Recognition of a helical patch on a GTP-binding protein

A helix that exposes alanines poses a problem for a binding partner, because a methyl group offers little to grip and no side-chain hydrogen bonds. The site on this target, a GTP-binding protein, was such a surface, bordered by larger nonpolar residues and a few charges.

Target sequence: MHIEHHPLISEFPEHRAAIHALKLSDAHFNRLAGEFEKLDKAITRAENGEEHLGDLALEVLKKQRLSLKDQLWDSLQKVVPN

Starting minibinder, 77 residues: SFSPEERKEELEEVRIVLNVLILKSPKLAKRLRKLLSLIEKNASKEEAREARDEIYEEAPEKRELFSEAFNDAIEVI

In silico complex, binder last:
């Protein structure tokens, strides 16, 4: 029953340590990271055929995922070197 | 045990983690810097555990949350 899937780390693999530390220390970041991961799971299931979503519903979820990614990046860039 | 290159990589990750915690936990910043300094200078694990325990005494609510990160950091020594 052990599943290791880290979609946020997959988006920013070179910032794995900063993501981990922000999840421990920034409640806003932790909530957004959780929402991103939940949304990514739903999209992946729809794309894998494990659940059916209409094309418009899937597009809405993908736009929401991109918005969360941008907000998570805003937080990351404040704590990582450029 | 870590090779010299693995230790360098692990130490850089420890720096990133502890510096983010320092930024986000100003009340603990001095104690977090002490822990980081001990790890950077390759002090004894016992000294580092004492510094960790001082953090837990000041902020007991952080013990469960930070314990994995601190223990991983101390393993770099």
């Amino acid at each position: 029953m052990h599943i290791e899937h880290h979609p946020l780390i997959s988006e920013f693999p070179e910032h794995r340590a900063a993501i981990h530390a922000l999840k421990l220390s920034d409640a806003h970041f932790n909530r957004l990271a959780g929402e991103f991961e939940k949304l990514d799971k739903a999209i992946t299931r729809a794309e894998n055929g494990e659940e059916h979503l209409g094309d418009l519903a899937l597009e809405v979820l993908k736009k929401q995922r991109l918005s969360l990614k941008d907000q998570l990046w805003d937080s990351l860039q404040k704590v990582v070197p450029n | 045990s870590f090779s010299p290159e693995e230790r360098k990589e692990e130490l850089e990750e420890v720096r990133i983690v502890l510096n983010v915690l320092i930024l986000k936990s100003p009340k603990l910043a001095k104690r977090l810097r002490k822990l980081l300094s001990l790890i950077e200078k390759n002090a004894s694990k016992e000294e580092a555990r004492e510094a960790r325990d001082e953090i837990y005494e000041e902020a007991p609510e952080k013990r469960e949350l930070f314990s994995e990160a601190f223990n991983d950091a101390i393993e770099v020594i």

All structures and outcomes here were computed, not measured, and real binding may differ.

The binder's first helix lay against target A17, A18, A21, L22 and V79 and reached S25 and D26, while its fourth helix met target L24. Each step altered the template, meaning the best binder design up to that point.

The first step was K24->R, at a first-helix lysine that rested against target S25 and D26 and formed a salt bridge with the latter. Swapped into the template, it was predicted to impair binding greatly. Arginine kept the bridge and the S25 contact but lost the packing against D26, while binder F66 gained contact with target L24. Charge alone was apparently insufficient, and the broad guanidinium group may have fitted less well.

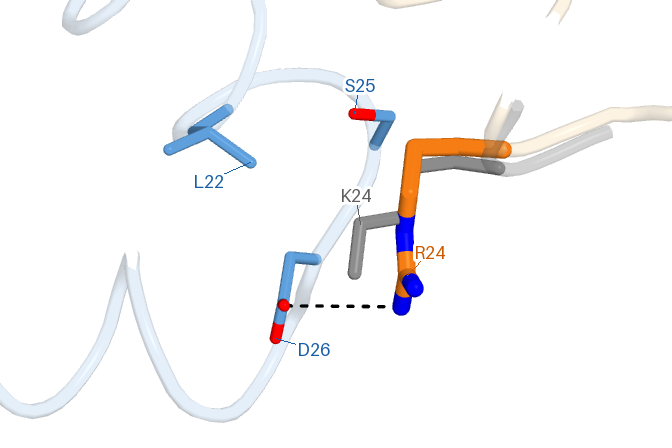
Binder K24->R near target L22, S25 and D26, with the old side chain gray, the new one orange and target residues blue. Only one of the repeated predictions is pictured each time, with dashes for its possible hydrogen bonds; only those that persist from model to model count as bonds in the text.

L21->A shortened a first-helix leucine that only grazed target A21 and S25. Against the template, it left a far poorer predicted binder, with no reliable placement on the target. Such light contacts did not explain the loss, though leucine may have supported the binder's own fold.

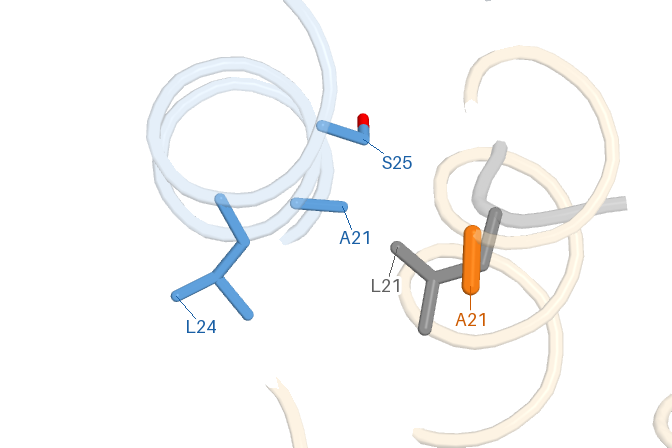
L21->A overlaid on the template's pose, with target A21, L24 and S25.

V17->M replaced a first-helix valine lying against target A17 and A21. With this substitution, expected binding went down. Methionine kept only the A21 contact, although binder V20 gained target A18 and binder F66 gained target L24. The flexible chain probably gave up a snug fit without finding new partners of its own.

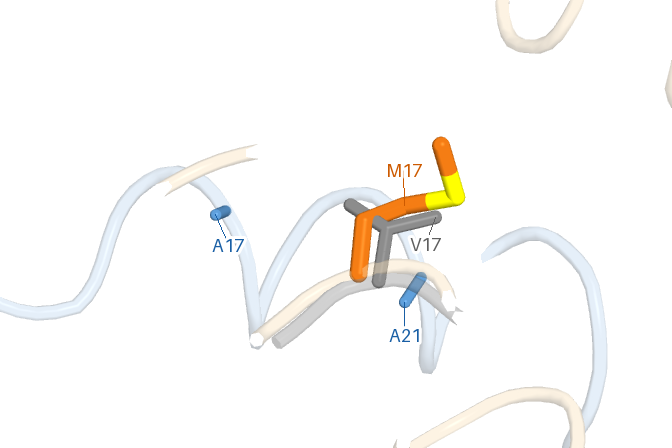
V17->M beside target A17 and A21.

In E13->Q + V17->R, both original first-helix residues touched target A17, and the valine also touched A21. Introduced into the template, the pair severely impaired modelled binding, and no dependable complex emerged. Removing an acid and adding a base near target R16 may have been unfavorable, but neither substitution was tested alone.

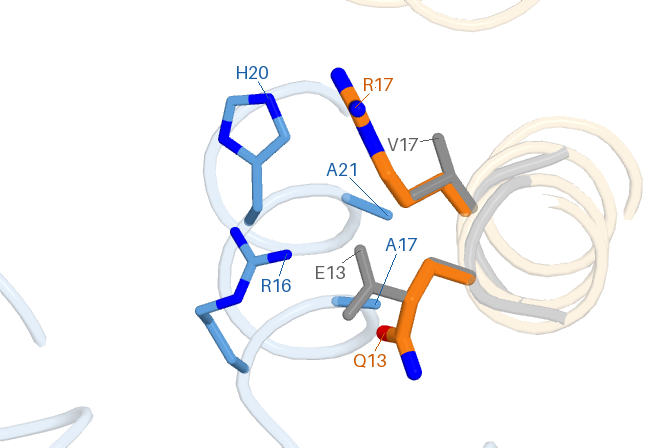
E13->Q + V17->R overlaid on the template's pose, with target R16, A17, H20 and A21.

L21->K put a charge in place of the leucine that brushed target A21 and S25. The result was predicted to bind far more weakly than the template, and its position was uncertain. Since alanine had fared similarly, both bulk and nonpolar character seemed to matter here.

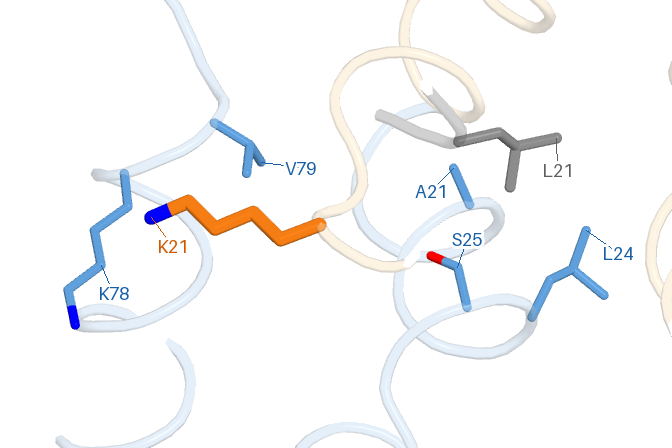
L21->K overlaid on the template's pose, with target A21, L24, S25, K78 and V79.

E13->M + L23->V changed the first-helix residues resting on target A17 and V79, respectively. When both were applied, computed binding fell steeply, leaving no well-defined arrangement. The lost carboxylate, the shorter branched side chain at position 23, or both could have been responsible.

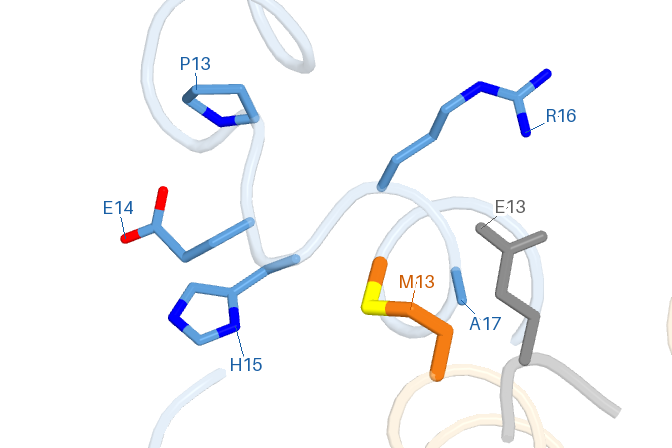
E13->M near target P13, E14, H15, R16 and A17.

I16->M + L21->M exchanged the first-helix isoleucine covering target A17 and A18 and the leucine skirting target A21 and S25. Placed in the template, the methionines greatly weakened predicted binding, and the binder could not be positioned reliably. Both positions stayed nonpolar, which suggested that shape mattered at one or both.

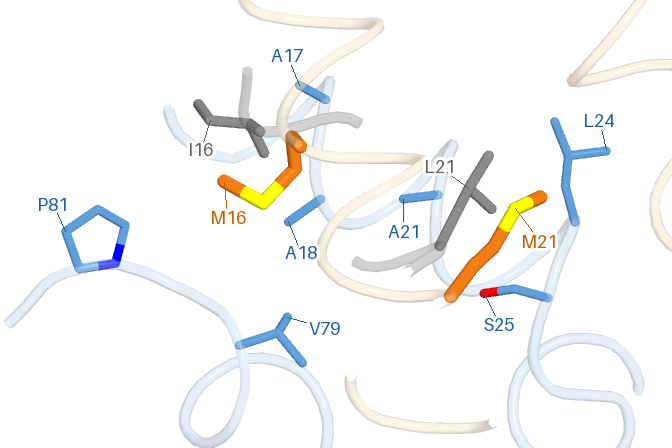
I16->M + L21->M with target A17, A18, A21, L24, S25 and V79.

L23->Y set an aromatic ring where leucine had met target V79. Compared with the template, it gave a poorer predicted binder. Tyrosine still touched V79, and binder V20 gained target A18, so the contacts did not account for the decline.

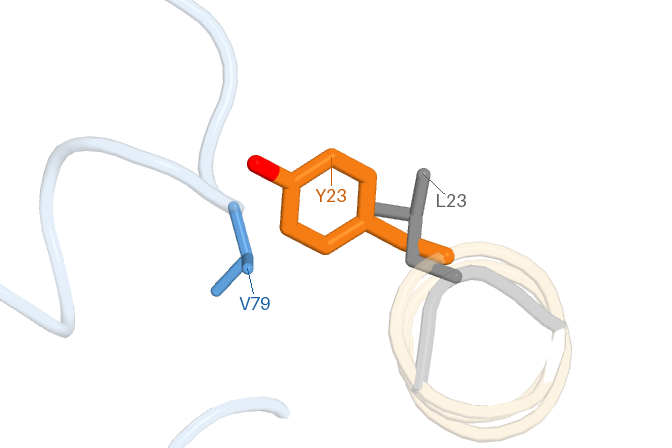
L23->Y beside target V79.

I16->N + L21->S made polar both the residue over target A17 and A18 and the one just reaching target A21 and S25. With these substitutions, expected binding dropped sharply, and no credible docking remained. Amide and hydroxyl groups are costly to bury without hydrogen-bond partners, a plausible penalty at either position.

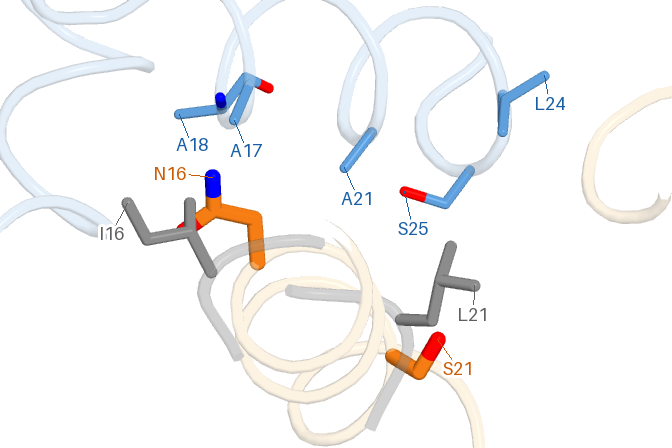
I16->N + L21->S overlaid on the template's pose, with target A17, A18, A21, L24 and S25.

K24->R + F66->I altered the lysine paired with target D26 and a fourth-helix phenylalanine in glancing contact with target L24. Swapped into the template, the pair badly impaired computed binding and left the complex ill defined. Arginine alone had already been costly, so the isoleucine's share was unclear.

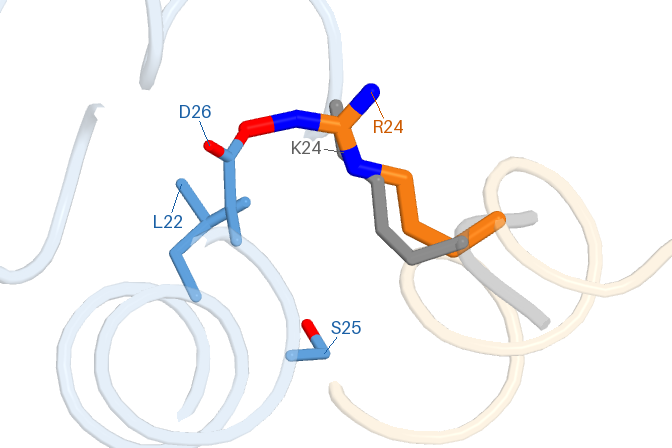
K24->R near target L22, S25 and D26.

L65->S + F66->W changed neighbors on the fourth helix, where leucine pressed against target L24 and phenylalanine hardly reached it. Against the template, the pair was predicted to make a better binder, and it was carried forward. Serine kept only a faint contact, while tryptophan packed against target L24 and hydrogen-bonded to its backbone. An indole offers both a broad nonpolar face and an NH donor, which plausibly explained the gain, although the two substitutions were never separated.

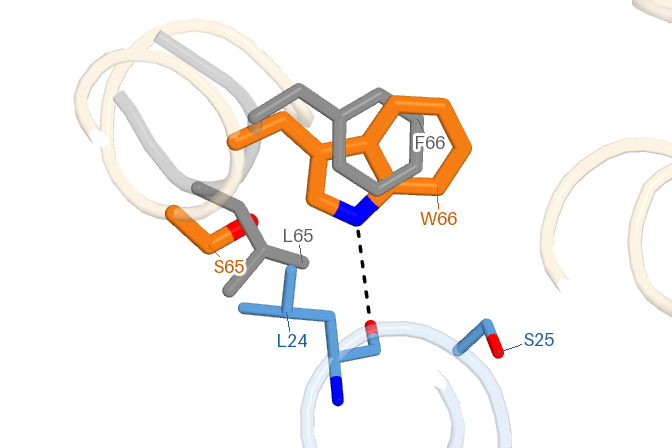
L65->S + F66->W beside target L24 and S25.

V17->F enlarged the valine over target A17 and A21 in the template now bearing S65 and W66. With it applied, modelled binding went up, and this design became the template. The ring gave up target A17 but spanned H20, A21 and L24, while binder V20 gained target A18 and binder L21 settled against target A21. A flat, rigid ring could apparently lie across the small alanine and reach its neighbors, as methionine had not done in the earlier template.

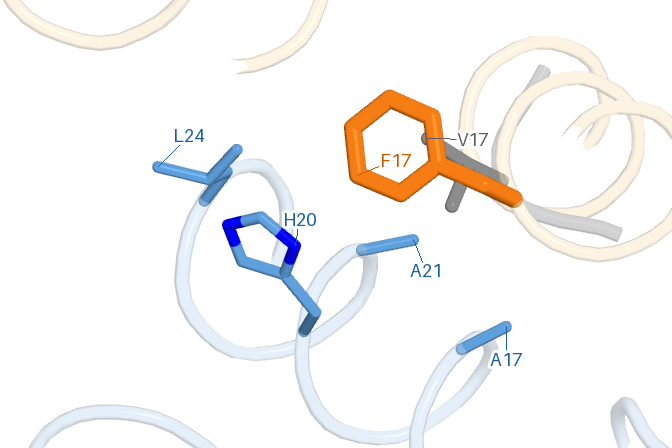
V17->F with target A17, H20, A21 and L24.

R33->Q + R63->K replaced arginines on the second and fourth helices, neither in lasting contact with the target. Swapped into the template, the pair scarcely altered predicted binding and was not kept. The new residues also made no sustained contact, which probably explained the indifference.

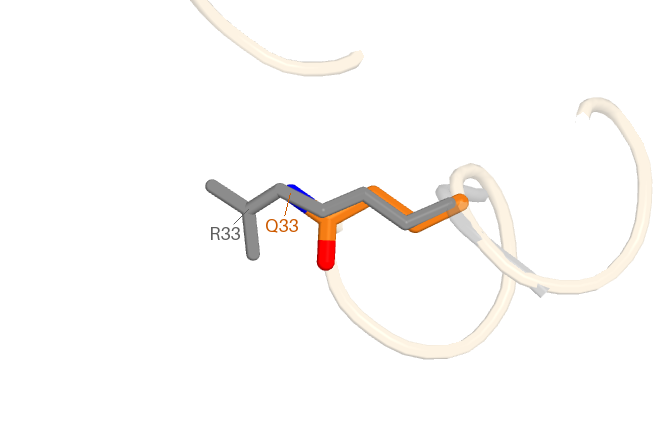
R33->Q, with no target residue near enough to draw.

A43->S added a hydroxyl to a loop alanine that had no regular partner on the target. The binder was predicted to be essentially unchanged, and the template stood. Serine found no partner either, consistent with a position away from the interface.

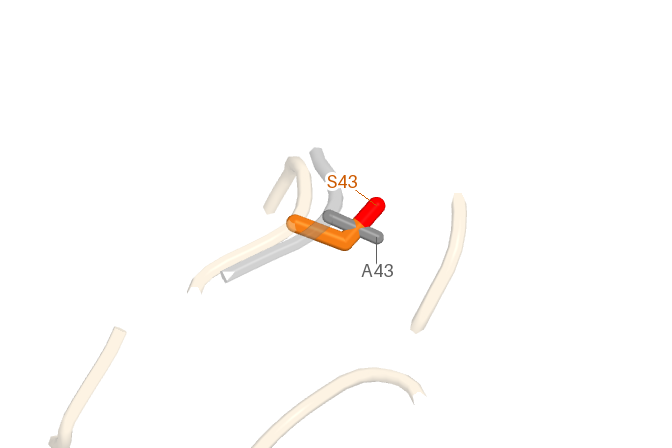
A43->S, with no target residue in range.

S25->A removed the hydroxyl from a binder loop serine that lightly touched the target's own S25. Expected binding stayed about flat, and the serine was retained. Alanine made no persistent contact, suggesting that the original touch had contributed little.

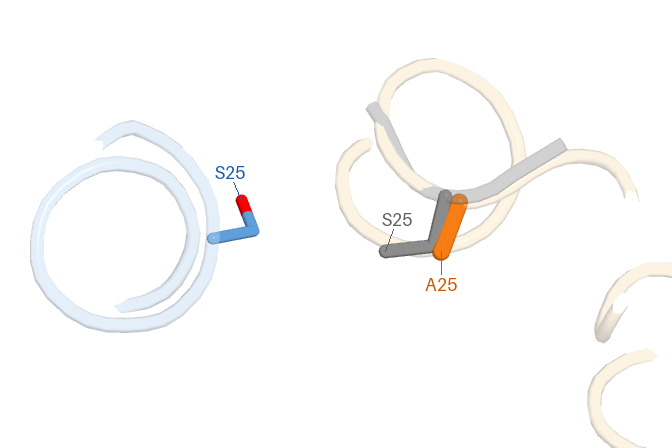
Binder S25->A near target S25.

L23->K replaced the leucine lying against target V79. In the template, it made little difference to computed binding and was not adopted. Lysine lost the V79 packing but hydrogen-bonded to the backbone of target K78, so one interaction may have compensated for the other.

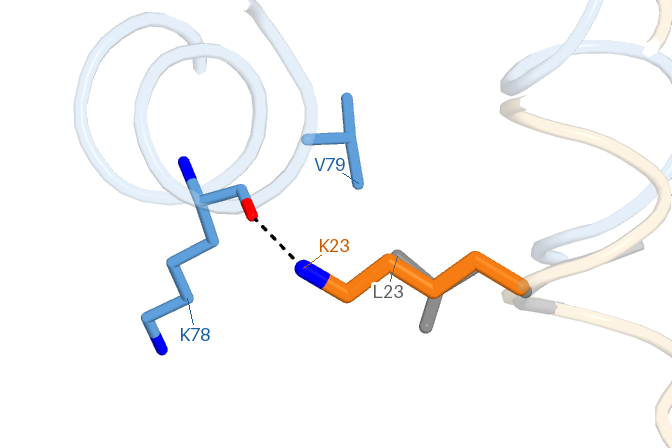
L23->K beside target K78 and V79.

E13->M + I16->Y changed a glutamate that touched target A17, and in this template formed a salt bridge with target R16, together with the isoleucine on target A17 and A18. The pair left a far poorer predicted binder, with no trustworthy placement. Loss of the ion pair or crowding by tyrosine could have contributed, but their effects were not isolated.

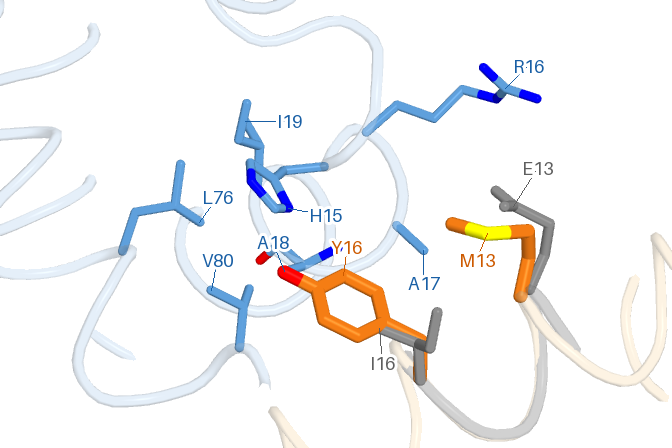
E13->M + I16->Y overlaid on the template's pose, with target residues including R16, A17, A18, I19, L76 and V80.

The best design overall carried V17->F + L65->S + F66->W. It was predicted to bind far better than the starting design, with a confidently modelled interface.

Final sequence: SFSPEERKEELEEVRIFLNVLILKSPKLAKRLRKLLSLIEKNASKEEAREARDEIYEEAPEKRESWSEAFNDAIEVI

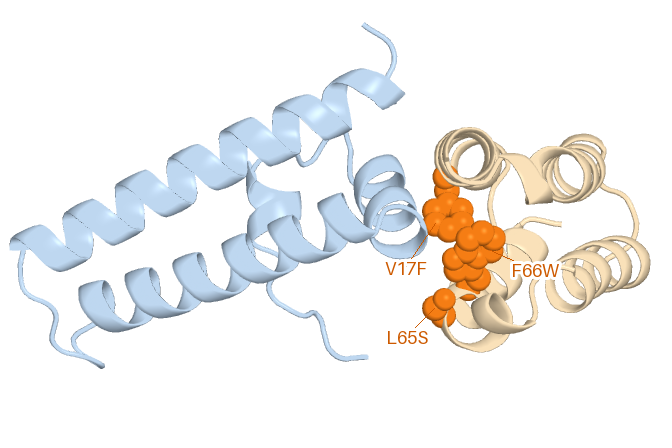
The final complex, with the target pale blue, the binder pale orange and the substituted side chains F17, S65 and W66 as orange spheres.

The predictions favored a nonpolar center flanked by salt bridges. Branched aliphatic side chains at binder I16, V20 and L21 covered the target's alanines, with V20 also reaching target L22 and V79. An aromatic ring at binder position 17 spanned target H20, A21 and L24, and tryptophan at 66, accompanied by serine at 65, engaged L24 through packing and a backbone hydrogen bond. At the ends, binder E13 paired with target R16, and binder K24 with target D26. Binder position 23 accepted leucine or lysine, and the mild substitutions tried at 25, 33, 43 and 63 mattered little.

In the binder, the predictions argued against arginine at 24, alanine or lysine at 21, methionine at 17 and tyrosine at 23. They also disfavored every design that replaced E13 or I16, although those residues were only ever changed alongside another.